Q: The target is a glutathione peroxidase from Alphaproteobacteria: MAAERVHGLEFPGIDGEALDLDRFEGQPLLLANTASRCGFTQQYAALQDLWQRYRDQGLVVIGMPSGDFNQELADAEAIRSFCEVNFGIDFPMTDKLATRGPDRHPFFAAVEAQLGAAALPRWNFHKYLVDRDGNLVAAWPSQVRPDSAEIRRAIQSVL

The starting design is an 87-residue minibinder: SREERERRNYKHIKKSDKIIREFFRKKGKSEERIEKLVKVQRKFYLDGLPGLVRNALESSLEEDTYSEERKEYFRKMLKVVKAIEAQ

The predicted pose of the binder on its target:
Amino acid sequence: MAAERVHGLEFPGIDGEALDLDRFEGQPLLLANTASRCGFTQQYAALQDLWQRYRDQGLVVIGMPSGDFNQELADAEAIRSFCEVNFGIDFPMTDKLATRGPDRHPFFAAVEAQLGAAALPRWNFHKYLVDRDGNLVAAWPSQVRPDSAEIRRAIQSVL
Amino acid sequence: SREERERRNYKHIKKSDKIIREFFRKKGKSEERIEKLVKVQRKFYLDGLPGLVRNALESSLEEDTYSEERKEYFRKMLKVVKAIEAQ
């Protein structure tokens, strides 16, 4: 069971084009499974804040929308437009992904393999930190805000 | 109903459209993209979901990262959405 380098994974992009993470080779990544109708949607703005603060130092923030917790919009265009109009999101977003079950995206298999099953999403807005070499190094559950001291320290340690 | 919400909120929906068009034209978005943005926002109002829009705008305004131009856009939109929600 090979440890999958996250930058080698392929994601469908929310705009209909592939989001190949190898374009971010050598850059740390902060990924979050998201939902537009969730009670934690204020975390979108916090993720945008981290993106604005650290993008010039190499951090890439990536949103991974999912309907798995019944809190997302039906289609990619609605998700994309809602986020743009109301959150001013300009960080990369994938198309909707399955986070669990046999059709889950390989990213979540990598989470399980590298961080263990307890790190898998149990709700929306789990966060995942990937270092410059593509290794998953940390995960946080929904209640830990992206702009918390804990997450900011972890980001700084991989910049 | 959607028809009743459209009739009640016609003026506010048009103001929302204008705010979106003016802001995103300045950002260089195509007219085609802007109409998609307007259409999705209207859908939330007509489906009786202005509360989700209000939550998003309030969350955005709580963050200190946005330019004053973007914050003013959020404030204008928030005022309109609150008016729709009050109907």

Where do they meet?

A: All structures and binding outcomes here are computed by a model, and none is measured. The binder covers the target helix running from Glu77 to Phe87, where Phe82, Val85 and Phe87 offer nonpolar surface beside acidic Glu77 and Glu84. A binder loop reaches a second target patch around Ala45 and Asp49.

Q: The start is our first reference, the design to beat. What do the binder swaps Leu37Phe, Val40Ala, Leu57Tyr and Ser59Asp do?

A: Binder Leu37 and Val40 sit around target Ser81, while Leu57 meets target Asn86 and Ser59 target Gln42. The variant is predicted to bind more weakly. Its Tyr57 and Asp59 add hydrogen bonds, but Ala40 hardly reaches the target, so lost packing may outweigh them.

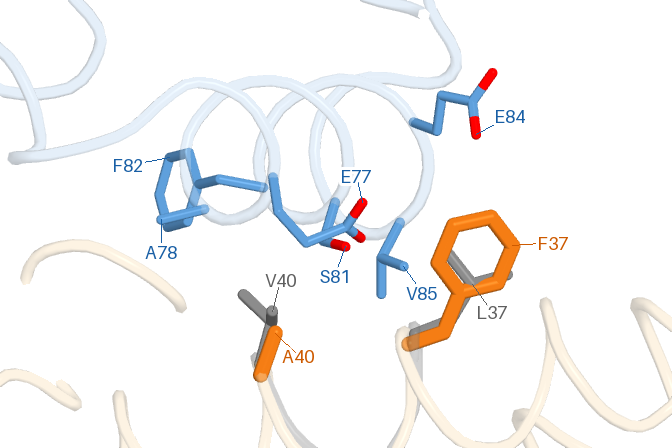
Leu37Phe and Val40Ala near target Ala78, Ser81 and Val85, with old side chains gray, new ones orange and target residues blue. These views use one predicted model apiece and draw its polar contacts as dashes; the text follows the consensus of the predictions, so the two can differ.

Q: What about Gln41Arg, Leu52Phe, Ala56Gly and Glu63Asp?

A: In that order, the original residues contact target Asn86, Arg37, Phe82 and Arg145, among others. These swaps are predicted to weaken binding greatly. No reliable bound arrangement emerges, so contacts cannot explain why, though glycine may loosen the binder's third helix.

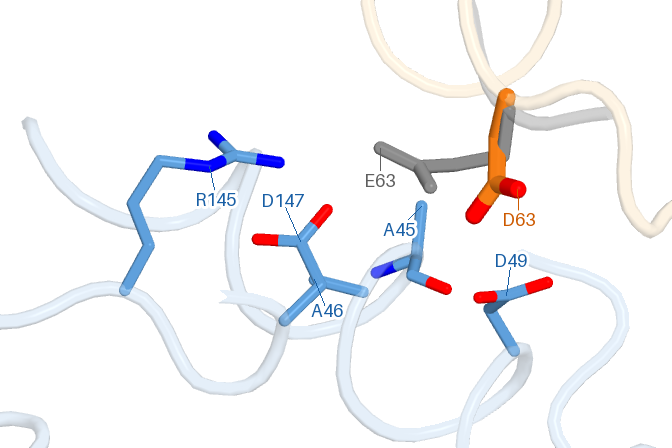
Glu63Asp, overlaid on the reference's pose, near target Asp49, Arg145 and Asp147.

Q: And Ala56Leu, Glu63Asn, Tyr66His and Phe74Val?

A: Binder Ala56 nestles against target Phe82, Asn86 and Phe87. Glu63 pairs with target Arg145, and Tyr66 hydrogen-bonds to the backbone of target Phe87, which binder Phe74 grazes. Predicted binding is far weaker. Leu56 also reaches target Thr41, but binder positions 60 and 66 lose their bonds to the target backbone, possibly through crowding and the shorter histidine.

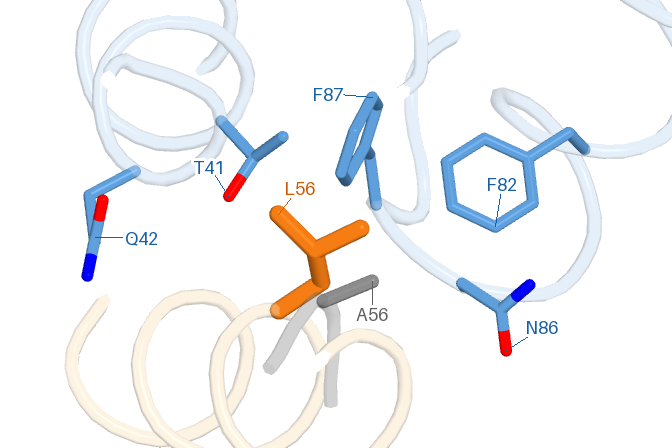
Ala56Leu among target Thr41, Phe82, Asn86 and Phe87.

Q: What does Ser59His do alone?

A: Binder Ser59 rests on target Gln42. Histidine is predicted to weaken binding. It keeps that contact, but binder Ala56 loses touch with target Asn86, suggesting that the ring disturbs the neighboring fit.

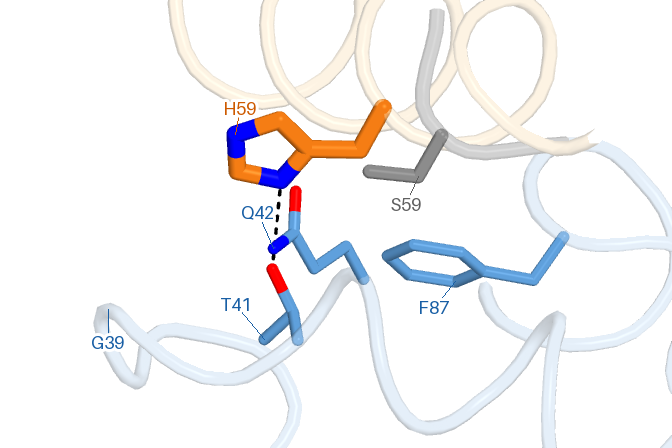
Ser59His beside target Thr41 and Gln42.

Q: How does the round with Phe24Gln, Arg33Phe, Ala56Pro and Glu63Asp go?

A: Binder Phe24 covers target Val85, Arg33 forms salt bridges with target Glu77 and Glu84, and the other two sit as before. This design is predicted to bind much more weakly, with no dependable placement on the target. Proline within a helix and the removal of a positive charge are both plausible causes.

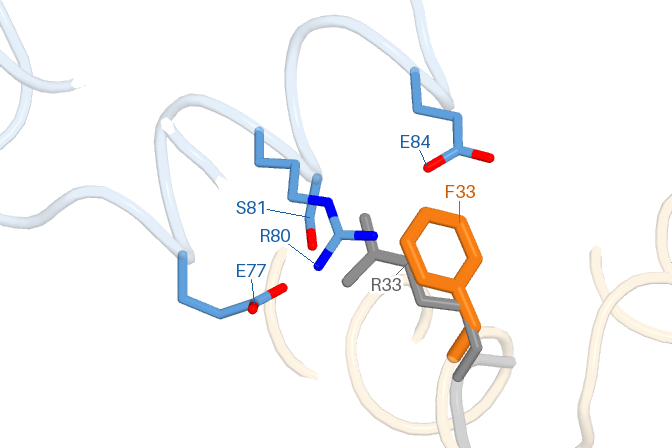
Arg33Phe, overlaid on the reference's pose, near target Glu77, Arg80 and Glu84.

Q: And Glu63Gln by itself?

A: Binder Glu63, in the loop, pairs with target Arg145 but lies near target Asp49 and Asp147, which share its charge. The swap is predicted to strengthen binding, and this becomes the reference. Gln63 lies against target Ala45 and Asp49, and binder Thr65 gains a hydrogen bond to target Gln52. Relief from repulsion is probably worth more than the salt bridge.

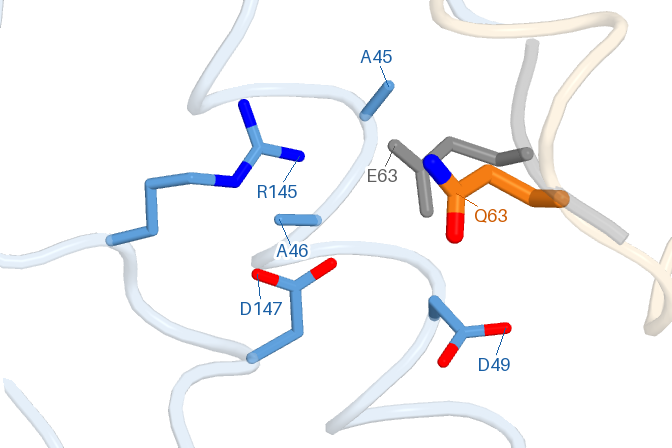
Glu63Gln near target Ala45, Asp49, Arg145 and Asp147.

Q: From there, what of Ala56Met, Ser60His, Gln63Arg and Arg70Thr?

A: Binder Ala56 and Ser60 meet target Asn86, Gln63 touches target Asp49, and Arg70 skims target Glu84. The set is predicted to weaken binding sharply. Arg63 makes a salt bridge with target Asp49, yet binder Thr65 and Tyr66 lose contacts. Added bulk at 56 and 60 may displace the loop.

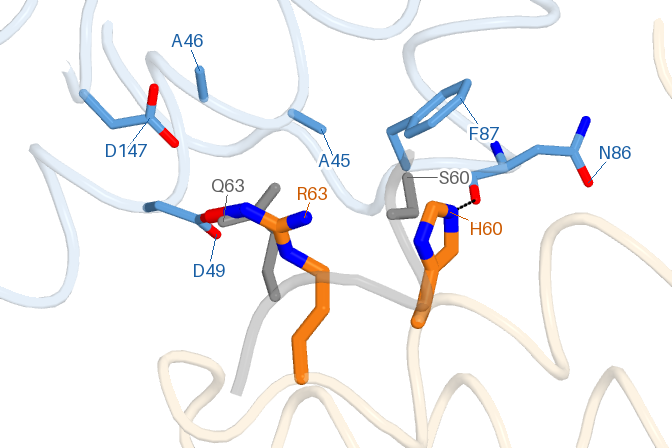
Gln63Arg and Ser60His near target Asp49, Asn86 and Phe87.

Q: What happens with Lys36Leu, Lys43Asp, Phe44Leu and Leu52Lys?

A: Binder Lys36 touches target Glu77, Lys43 and Phe44 share target Leu73, and Leu52 lies on target Arg37. The variant is predicted to bind far more weakly. Lys52 puts a positive charge beside that arginine, and binder positions 43 and 44 let go of target Leu73. Either could contribute.

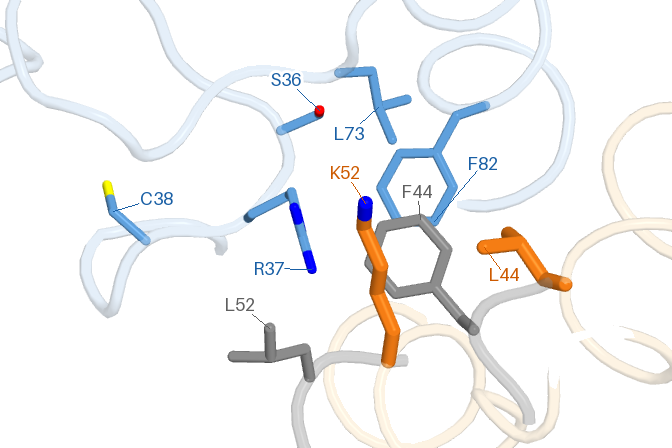
Leu52Lys and Phe44Leu near target Arg37, Leu73 and Phe82.

Q: What about Ile20Pro?

A: Ile20, in the binder's first helix, leans on target Val85. Predicted binding is about unchanged, so the reference stays. Proline makes no lasting contact, which suggests that this one is dispensable.

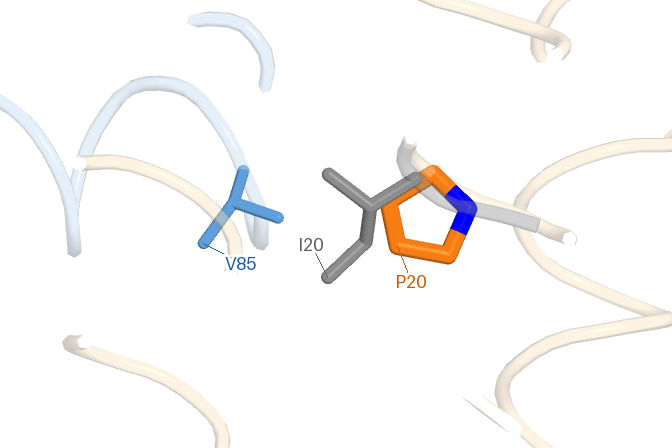
Ile20Pro near target Val85.

Q: And Arg33Ile, Val40Tyr, Lys43Arg and Phe74Tyr?

A: Binder Arg33 bridges target Glu77 and Glu84, while the others touch target Ala78, Leu73 and Phe87, respectively. Together the swaps are predicted to weaken binding. Tyr40 lies along the target helix and Tyr74 bonds to the backbone of target Gly88, but Ile33 holds nothing. The missing salt bridges are a likely cost.

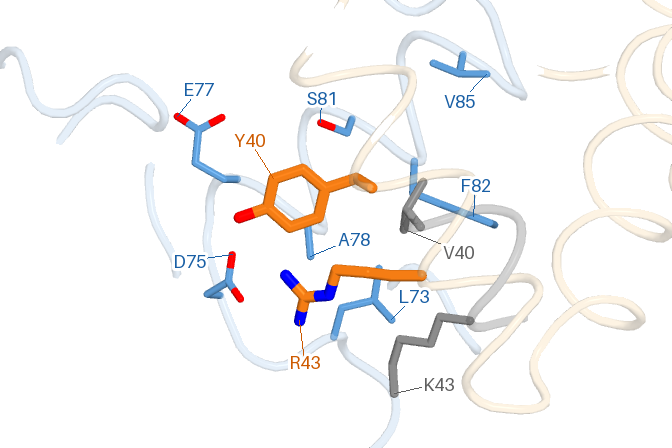
Val40Tyr and Lys43Arg near target Leu73, Asp75, Glu77 and Ala78.

Q: How do Leu37Ile, Asp64Thr, Tyr73Phe and Val80Ile fare?

A: Binder Leu37 rests on target Ser81, Glu84 and Val85. Asp64 pairs with target Arg53, Tyr73 bonds to the backbone of target Val85, and binder Val80 has no stable contact. This design is predicted to bind more tightly and becomes the reference. Thr64 hydrogen-bonds to target Arg53 and Phe73 settles on target Val85, while Ile37 only brushes the surface and Ile80 stays clear. Shedding another negative charge from the loop may help, but no swap is isolated.

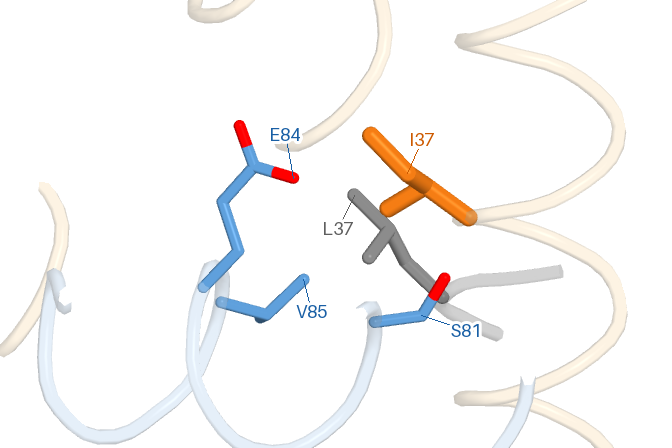
Leu37Ile opposite target Ser81, Glu84 and Val85.

Q: What follows from Lys29His, Ile37Asn, Ser59Glu and Thr64His?

A: Binder Lys29 pairs with target Glu84, which Ile37 grazes. Ser59 meets target Gln42, and Thr64 target Arg53. The result is predicted to bind more weakly. Asn37 hydrogen-bonds to target Arg80, Ser81 and Glu84, but binder Arg33 loses contacts and His64 disengages. The asparagine may compete for Arg33's partners.

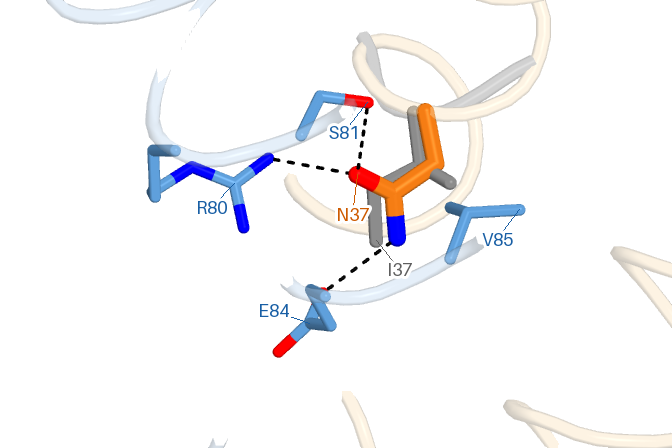
Ile37Asn near target Arg80, Ser81 and Glu84.

Q: And Ser59Ala alone?

A: Binder Ser59 still sits against target Gln42. The swap is predicted to leave binding much the same and is not kept. Alanine preserves the contact, so the hydroxyl seems unnecessary.

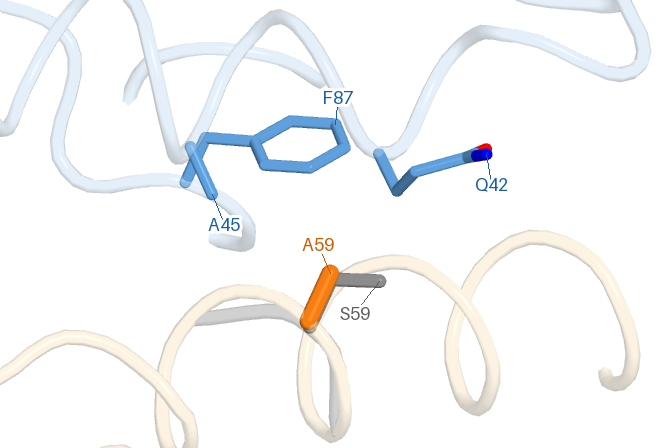
Ser59Ala beside target Gln42, Ala45 and Phe87.

Q: What of the round with Phe24Ile, Lys29Glu, Lys36Tyr and Arg70Glu?

A: Binder Phe24, Lys29 and Arg70 all contact target Glu84, and Lys36 touches target Glu77. Binding is predicted to weaken greatly. Tyr36 gains a hydrogen bond to target Asp75, but Glu29 now faces a like charge and Glu70 loses its hold. Reversing charges beside target Glu84 probably hurts.

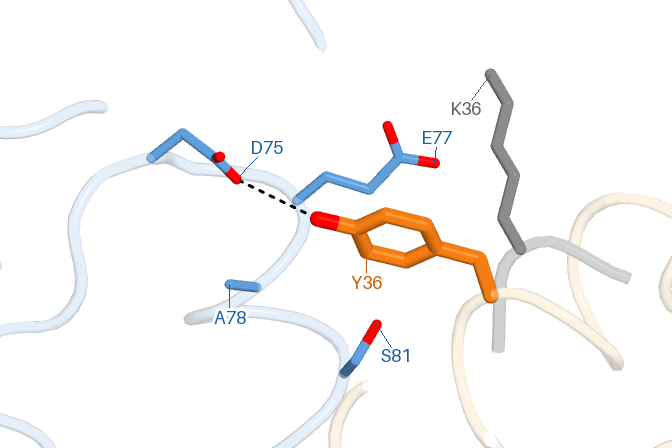
Lys36Tyr near target Asp75 and Glu77.

Q: How about Phe24Leu, Lys29Gln, Leu49Tyr and Ala56Leu?

A: Binder Phe24 and Lys29 meet target Glu84, Leu49 skims target Arg37, and Ala56 fits against target Asn86 and Phe87. This variant is predicted to bind much more weakly. Leu56 trades target Asn86 for Thr41 and Gln42, and binder positions 29 and 33 lose their salt bridges to target Glu84. The larger side chain at 56 may shift the binder.

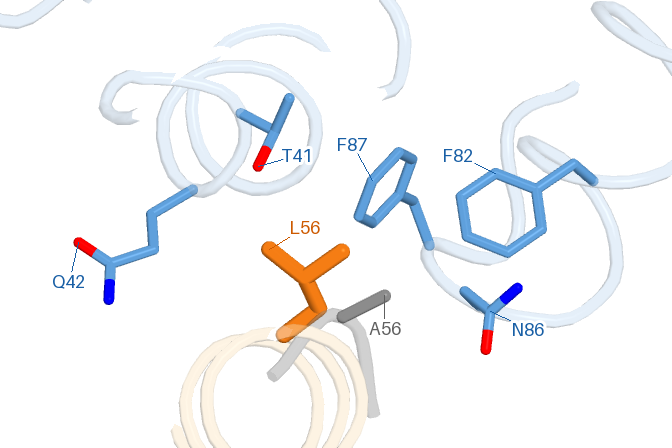
Ala56Leu near target Thr41, Gln42, Asn86 and Phe87.

Q: And Phe44Met, Leu52Ala, Thr65Ser and Phe74Arg?

A: Binder Phe44 and Leu52 cover target Phe82, Thr65 bonds to target Asp49 and Gln52, and Phe74 lies on target Asn86 and Phe87. The swaps are predicted to weaken binding by a wide margin. Met44 and Ser65 keep their main partners, but Ala52 scarcely reaches, and Arg74 bonds to the target backbone instead. Thinner cover over the target's phenylalanines may be responsible.

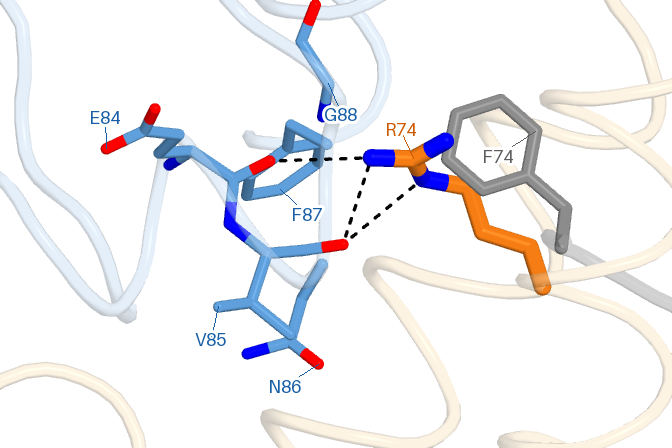
Phe74Arg near target Glu84, Val85, Asn86 and Phe87.

Q: What do Ser1Gly, Ile37Gln, Phe44Leu and Ser59Ala do?

A: Binder Ser1 has no regular partner, Ile37 grazes the target helix, Phe44 touches target Leu73 and Phe82, and Ser59 meets target Gln42. The design is predicted to bind more tightly, making it the reference. Gln37 hydrogen-bonds to target Glu84 and rests on target Val85, and Leu44 keeps target Phe82, although binder Lys29 loses its salt bridge. Glutamine's reach may help, but only Ser59Ala has a separate result, which is neutral.

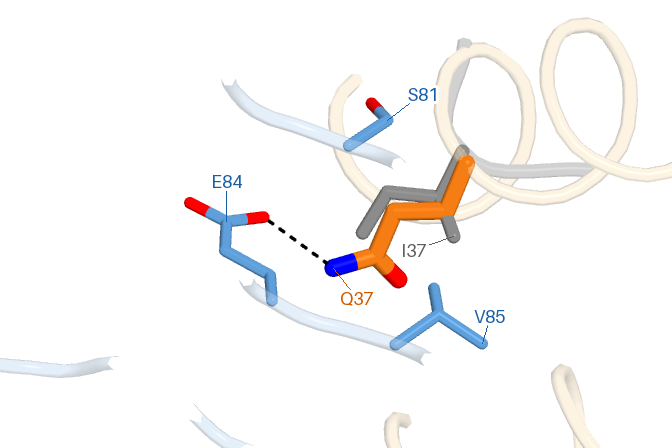
Ile37Gln opposite target Ser81, Glu84 and Val85.

Q: And Gln63Asp?

A: Binder Gln63 lies against target Ala45 and Asp49. This single swap is predicted to weaken binding greatly. Asp63 puts a negative charge beside target Asp49, and binder Thr65 loses packing against target Gln52. Repulsion is the likely reason, in line with Glu63Gln.

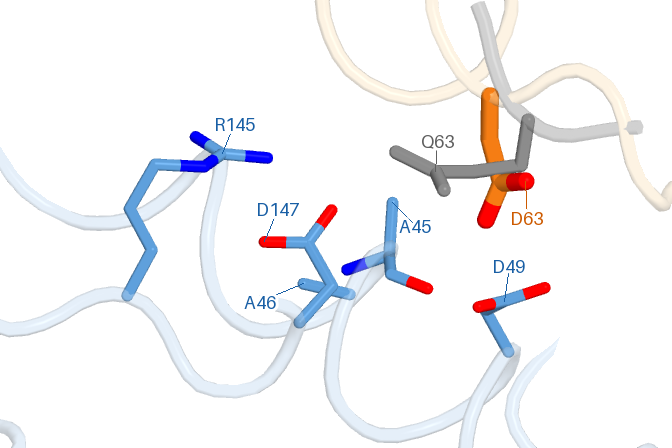
Gln63Asp near target Ala45, Asp49 and Asp147.

Q: Which design comes out best overall?

A: The one carrying Ser1Gly, Leu37Gln, Phe44Leu, Ser59Ala, Glu63Gln, Asp64Thr, Tyr73Phe and Val80Ile. It is predicted to bind far more tightly than the start, with a confidently modelled interface.

Its sequence is: GREERERRNYKHIKKSDKIIREFFRKKGKSEERIEKQVKVQRKLYLDGLPGLVRNALEASLEQTTYSEERKEFFRKMLKIVKAIEAQ

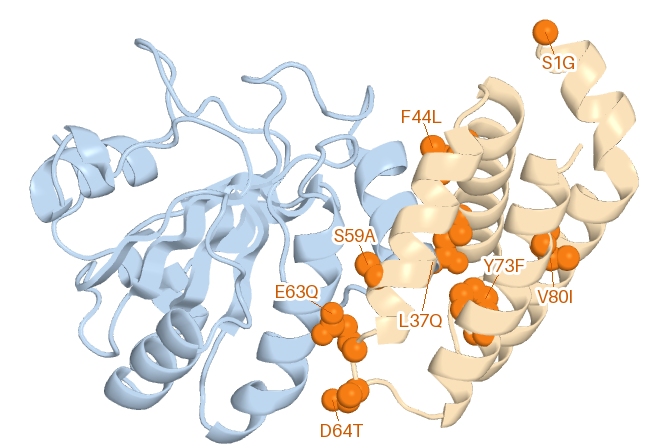
The whole final complex, with the target pale blue, the binder pale orange and side chains that differ from the start as orange spheres.

Q: So what does this target want from a binder?

A: The predictions favor a neutral, polar loop opposite target Asp49. Binder Gln63 has the clearest support, from single swaps, with Thr64, Thr65 and Tyr66 supplying hydrogen bonds alongside it.

The rest draws mostly on combined swaps and is less certain. Nonpolar cover is favored: binder Leu44 and Leu52 on target Phe82, binder Phe24 and Phe73 on target Val85, and binder Phe74 on target Phe87. Small side chains suit binder positions 56, 59 and 60, with Ser60 and Gln41 hydrogen-bonding to target Asn86. For the target's acidic Glu77 and Glu84, the predictions favor binder Arg33, joined by Gln37.

They argue against acidic residues at binder position 63 or near target Glu84, a positive charge beside target Arg37, and bulk at binder position 59. Binder Ala56 looks best left alone, since every variant replacing it is predicted to bind far more weakly, though always alongside other swaps.